Q: A leucine on a beta strand, near an acidic loop, lies under this nanobody's CDR2. The target is a zinc/iron-chelating domain-containing protein from Gammaproteobacteria.

Target sequence: MTRQCQPCTACCDGWVQITVKGCEAYPGHPCPHSTGQGCDDYENRPVNPCRNFECAWIKQGSRLPDDFRPDECGALVIDHVLTWEGLVVDLAVPVGREIPEKTLNWLMQEAEKKMRPLIYQMQDPEVDELEKNPLTLAYGPPAFQQWVMQQQAEGRKLW

Starting nanobody: QGQLVESGGGLVQPGGSLRLSCADAGSTFNVLYTGWYRQAPGKERELVARIANNGNIDYADFVKGRFTISRDNAKSTLYLQMNSLKPEDTAMYYCAKEVGPGTHRKYTYWGQGTRVTVSA

Predicted structure:
């Protein structure tokens, strides 16, 4: 009944940008301990970021379907990365270059249903190399989408 | 209705400079790129410069540091500073805005263009 992360390594593979014991993980540069089947140094994981992180799929009472494990659906979802105008905002990052259309459509429908705006990312389709800072897009009320674009243009981090 | 309006084109001698402006009166939804393209007579439209929504800037190889793209978000205006102009730069210059996926398919919105002529 309880979900298990293994064999998923999406959060260690650099799709979520993190620093582990001074080593940066970002798209194209996974954590050295990610094997593709799990962490090879699991028992020695630091509190931050590794032990403190739970993706939205693994969390107790997760709203995500069973097949939304990040390595299966192609997206890693993080609940409540910020609050905008009283609304909880969630983040979806791709496991790969972009979130598959089926997965993204489901997430957008869920965002509308729950009144939770979504921020999501994709790699620049015009660049072959994986970039550390992917393109960021928004789904929600027009004012929210405009607000996100303004924050990006000013170089501000949102989460 | 998203409209892009270019200005600043004209006739200039080789080695001269021009600054193109593109006013964007439309709504901004999931813009991936804003940029400049050009089309010379008998040639296909080609990228000059663009800004991605992550802030990265991409210049065509022929620019060679002569052109600089910039954006004033407060004025919703995109600029192209063109220095050391050559006769080969003669073309119609177009502002473009490419919007990304979601509930809408990817689209490119084009301005009507501004003419740049570089001749002795």

How should I read the comparisons?

A: All structures and binding effects here are computed predictions, not laboratory measurements. Each candidate changes the binder and is compared with the template, the best design so far. Numbering is sequential along each chain, without an antibody scheme.

Q: Take arginine 50 to threonine with asparagine 53 to serine, in CDR2. Arg50 forms a salt bridge with target Glu126, while Asn53 rests on target Leu135 and hydrogen-bonds to Gln152 and the Thr136 backbone. Is that a gain or a loss for computed binding?

A: A predicted loss. No reliable pose emerges, and the cost cannot be divided between the changes.

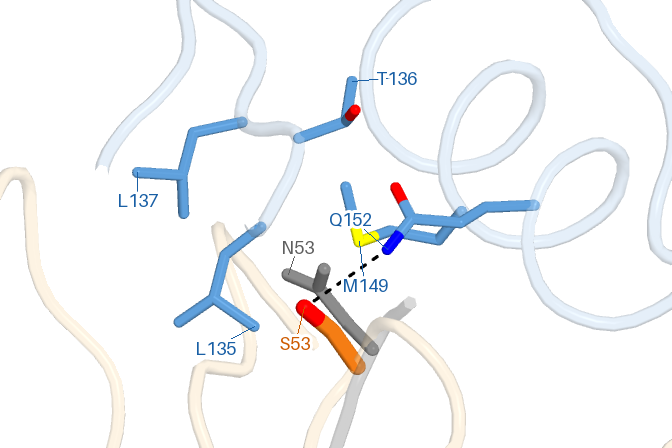
Asparagine 53 to serine, with the old side chain gray, the new one orange, and target residues including Leu135, Thr136 and Gln152 blue. In every panel, a dashed line is a polar contact in that particular model; the text follows the consensus of the predictions, so the two can differ.

Q: Would aspartate 58 to arginine be preferred over the template? This CDR2 aspartate has no lasting target contact.

A: Yes, it is predicted to bind better and becomes the template. Arg58 hydrogen-bonds to the backbone of target Glu126. Among other shifts, binder Arg50 gains a salt bridge to target Asp124, and binder Asn54 a hydrogen bond to target Glu131. Trading negative charge for positive probably suits this acidic loop.

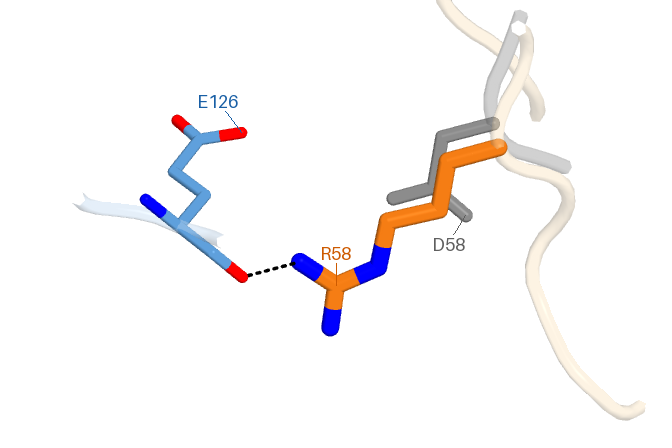
Aspartate 58 to arginine, beside target Glu126.

Q: Asparagine 54 to tryptophan with threonine 103 to proline: good idea or bad? Asn54 lies against target Leu135 and hydrogen-bonds to Glu131 and the Asn133 backbone. Thr103, in CDR3, touches target Glu98.

A: Bad idea; predicted binding drops sharply. The binder cannot be placed with confidence. Tryptophan may be too bulky for the asparagine's niche, but this pair isolates neither change.

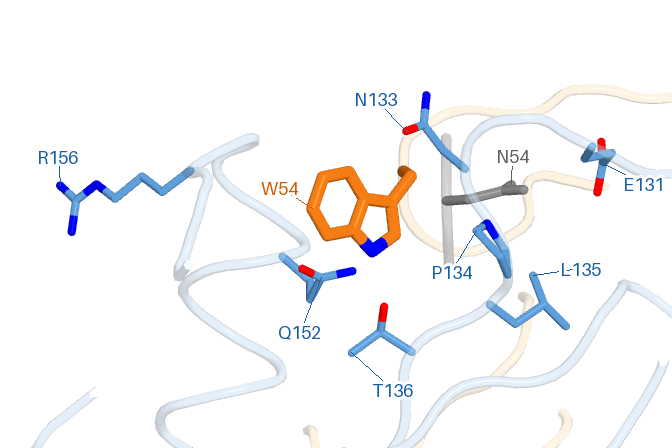
Asparagine 54 to tryptophan, overlaid on the earlier pose near target Glu131, Asn133 and Leu135.

Q: Would the asparagine 53 to isoleucine candidate be predicted to bind better or worse? In this template, Asn53 meets target Leu135 and the Thr136 backbone.

A: Far worse, by prediction. Ile53 still lies against Leu135, but the Thr136 hydrogen bond disappears, as does the one from binder Asn54 to target Glu131. Hydrophobic contact apparently cannot replace the amide's bonding.

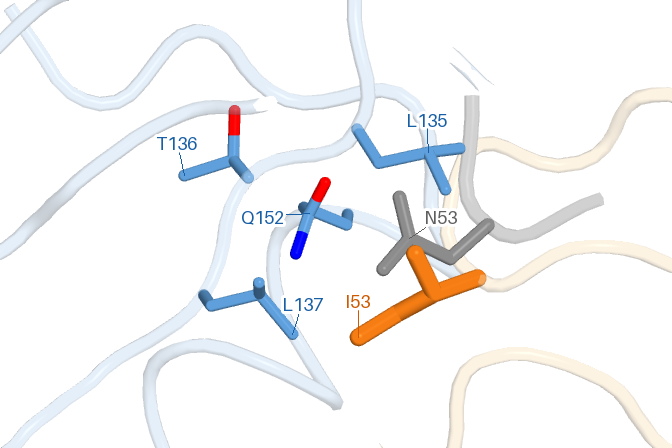
Asparagine 53 to isoleucine, beside target Leu135 and Thr136.

Q: Is asparagine 54 to valine, alone, a gain or a loss? The asparagine's target partners are still Glu131, Asn133 and Leu135.

A: A large computed loss, with no dependable pose. Valine is similar in size but its side chain cannot hydrogen-bond, which suggests that the polar amide matters here.

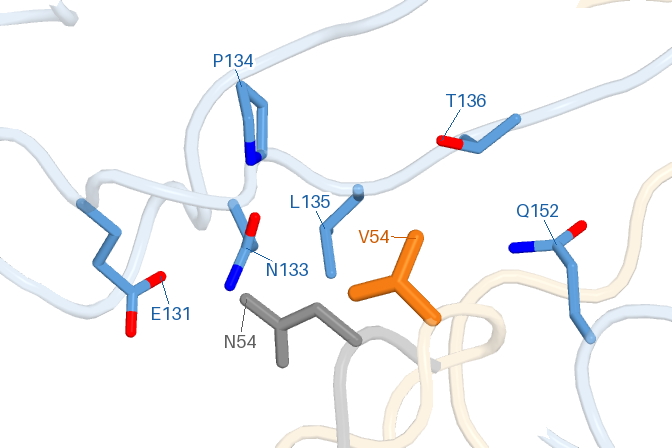
Asparagine 54 to valine, near target Glu131, Asn133 and Leu135.

Q: Consider valine 31 to threonine and tyrosine 33 to glutamine in CDR1, plus glycine 100 to leucine in CDR3. Val31 grazes target Met149, and Gly100 target Leu137. Tyr33 lies against target Asp124 and Glu126, hydrogen-bonding to the former. Would this candidate be preferred?

A: Yes, modelled binding improves, and all three changes enter the template. Thr31, Gln33 and Leu100 only brush target Met149, Glu126 and Leu137, respectively. Binder Leu32 and Thr103 now reach target Leu135 and Met108, while binder Phe29 loses its packing and Arg50 its bridge to target Glu126. These mixed shifts do not clearly explain the gain.

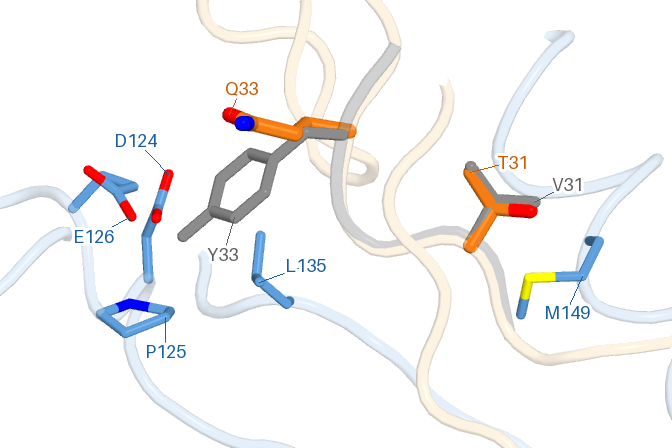
Tyrosine 33 to glutamine and valine 31 to threonine, with target Asp124, Glu126 and Met149.

Q: Threonine 31 to tryptophan, at that faint contact with target Met149: good idea or bad?

A: Bad idea; expected affinity falls steeply. The binder adopts a different pose, with Trp31 against target Glu112, Met115 and Tyr139 through Pro141, and a backbone hydrogen bond to Gln145. The large ring probably does not fit the original arrangement, and new contacts need not repay a displaced interface.

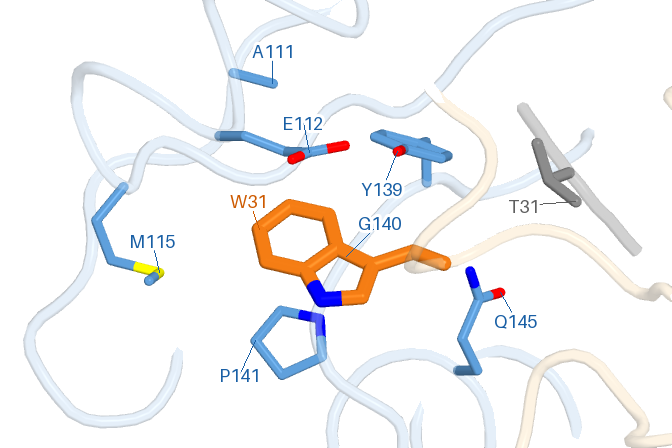
Threonine 31 to tryptophan, with the old binder overlaid on the new pose near target Glu112, Met115 and Tyr139.

Q: Would asparagine 30 to phenylalanine with asparagine 56 to histidine be expected to bind better or worse? Asn30, in CDR1, touches target Leu137 and hydrogen-bonds to the Ala138 backbone. Asn56, in CDR2, hydrogen-bonds to target Glu131.

A: Much worse in the prediction, which gives no trustworthy pose. Either ring might disrupt a polar contact, but their effects cannot be separated.

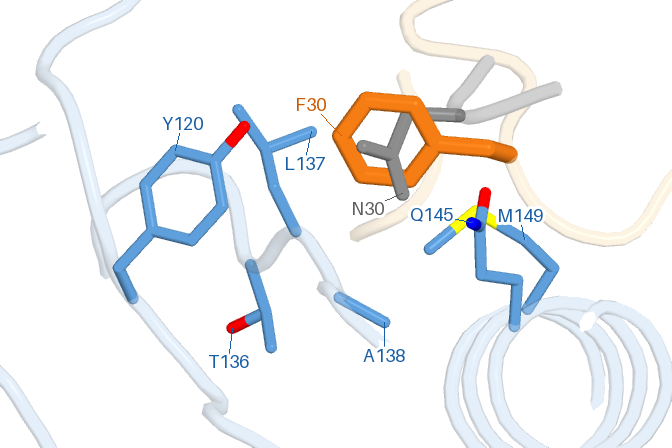
Asparagine 30 to phenylalanine, overlaid on the earlier pose near target Leu137 and Ala138.

Q: What about asparagine 30 to glycine, asparagine 53 to leucine and asparagine 56 to arginine? The old residues bond to target Ala138, Thr136 and Glu131, respectively. Gain or loss?

A: A heavy predicted loss. The binder's placement is uncertain, though removing these amides together plausibly loosens its hold on both strand and loop.

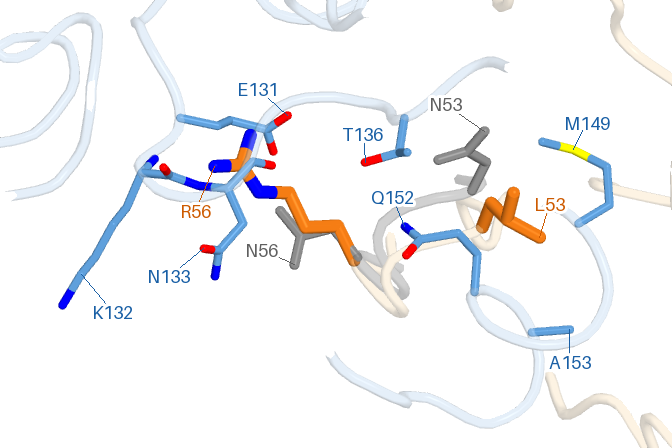
Asparagine 53 to leucine and asparagine 56 to arginine, overlaid on the earlier pose near target Glu131 and Thr136.

Q: Would asparagine 53 to aspartate with threonine 103 to glutamine be preferred? Asn53 holds the target's Thr136 backbone, and Thr103 rests on target Met108.

A: No, the template is predicted to bind far better. There is no firm pose to inspect. Aspartate keeps asparagine's shape but adds negative charge and cannot donate a side-chain hydrogen bond, which may matter, although Gln103 could also contribute.

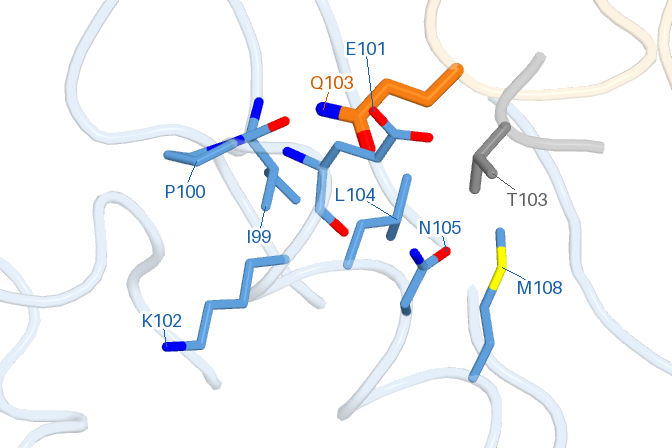
Threonine 103 to glutamine, overlaid on the earlier pose near target Glu101, Asn105 and Met108.

Q: Asparagine 53 to glycine removes the side chain beside target Leu135 and Thr136. Good idea or bad?

A: Bad idea; computed binding drops, though less than with isoleucine. Gly53 only skims Leu135, and the Thr136 bond is gone. Leaving this space empty may cost less than filling it with an unsuitable group.

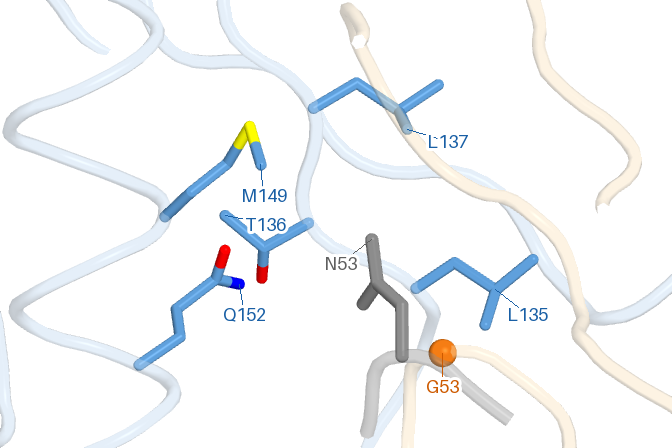
Asparagine 53 to glycine, beside target Leu135 and Thr136.

Q: Would asparagine 53 to phenylalanine, at those same contacts, be predicted to bind better or worse?

A: Far worse, as modelled, and without a convincing pose. The ring lacks the amide's bonding ability and may crowd the target strand.

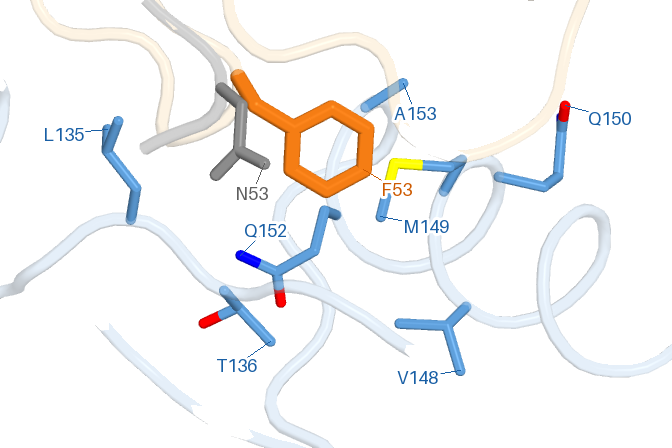
Asparagine 53 to phenylalanine, overlaid on the earlier pose near target Leu135, Thr136 and Met149.

Q: Take threonine 28 to valine, in CDR1, with threonine 103 to proline. The threonines lie against target Pro142 and Met108, respectively. Gain or loss?

A: A predicted gain, and both changes are carried forward. Val28 keeps the Pro142 contact and adds a backbone hydrogen bond to target Gln145. Pro103 stays on Met108, and binder His104 now meets target Glu101. Nonpolar side chains may suit these helix surfaces, and proline may steady CDR3, but neither change earns separate credit. This also casts suspicion on Trp54 in the earlier pairing with Pro103.

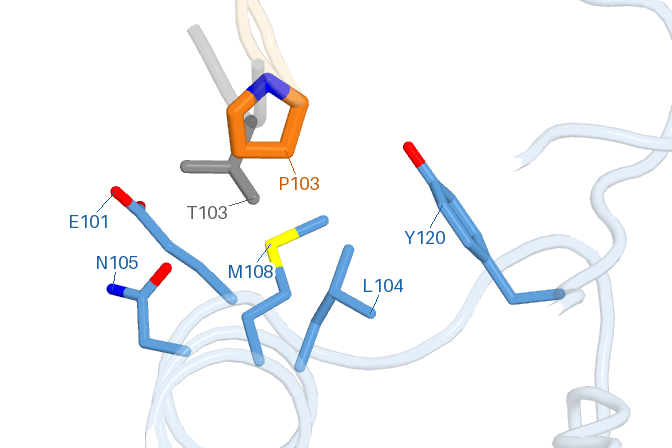
Threonine 103 to proline, near target Glu101 and Met108.

Q: Would valine 28 to asparagine, asparagine 53 to isoleucine and asparagine 56 to arginine be preferred? On the target, Val28 engages Pro142 and Gln145, Asn53 engages Leu135 and Thr136, and Asn56 engages Glu131.

A: No, the template is expected to bind much better. Asn28 and Ile53 keep their packing but lose their hydrogen bonds. Arg56 touches target Val127 and forms a salt bridge with Glu131, which loses its bond to binder Asn54. Isoleucine alone is already costly, and the bridge apparently cannot compensate.

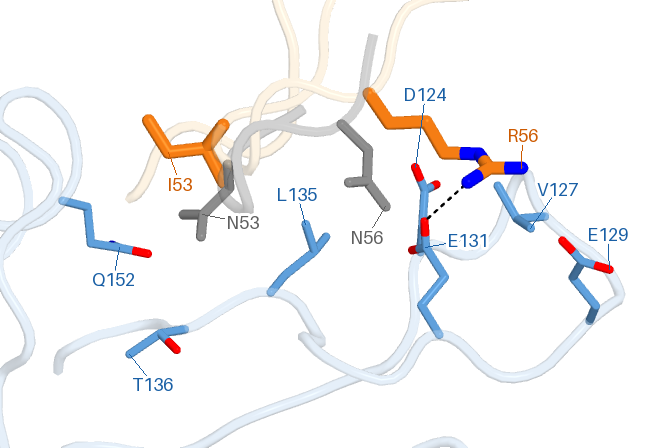
Asparagine 53 to isoleucine and asparagine 56 to arginine, with target Val127, Glu131, Leu135 and Thr136.

Q: Asparagine 53 to tryptophan, again at target Leu135 and the Thr136 backbone: good idea or bad?

A: Bad idea; modelled binding falls greatly. No clear pose results, and as with phenylalanine, bulk and a missing amide are the likely causes.

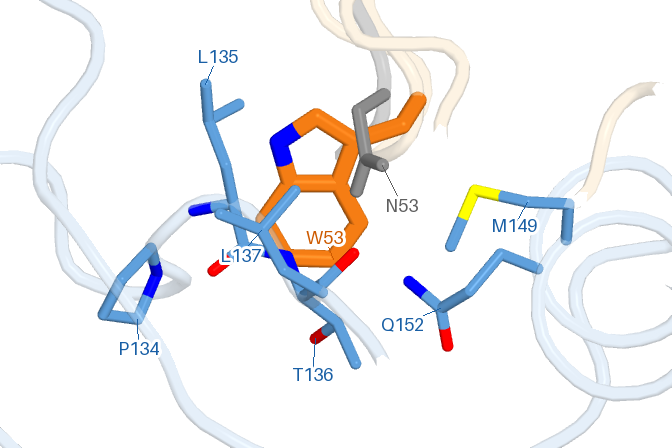
Asparagine 53 to tryptophan, overlaid on the earlier pose near target Leu135, Thr136 and Gln152.

Q: Which design comes out best overall?

A: The template carrying Val28, Thr31, Gln33, Arg58, Leu100 and Pro103. It is predicted to bind far better than the start, with moderate confidence in its interface.

Its sequence: QGQLVESGGGLVQPGGSLRLSCADAGSVFNTLQTGWYRQAPGKERELVARIANNGNIRYADFVKGRFTISRDNAKSTLYLQMNSLKPEDTAMYYCAKEVLPGPHRKYTYWGQGTRVTVSA

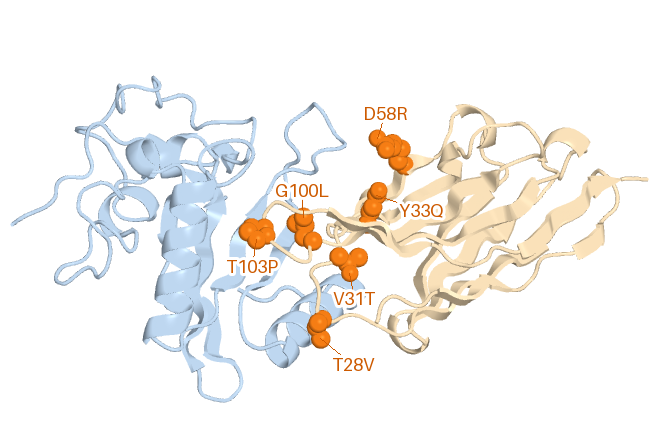
The whole final complex, with the target pale blue, the binder pale orange, and side chains that differ from the start as orange spheres.

Q: What does this target want from a binder?

A: The predictions favor compact, neutral amides along its exposed backbone: binder Asn53 at target Thr136 and binder Asn54 at target Asn133 and Glu131, both resting on Leu135. Binder Asn30 and Asn56 bond to target Ala138 and Glu131, though their importance is less certain because neither changes alone.

At the acidic loop they favor positive charge, with binder Arg50 at target Asp124 and binder Arg58 at the target's Glu126 backbone. The binder's own Glu98 remains near Glu126, a possible repulsion. Nonpolar Val28, Leu100 and Pro103 cover target Pro142, Leu137 and Met108, although each arrives with other changes.

The predictions argue against tryptophan at binder position 31, hydrophobic replacements for Asn54, and every replacement tried for Asn53, especially bulky ones that give up its hydrogen bond to the target backbone.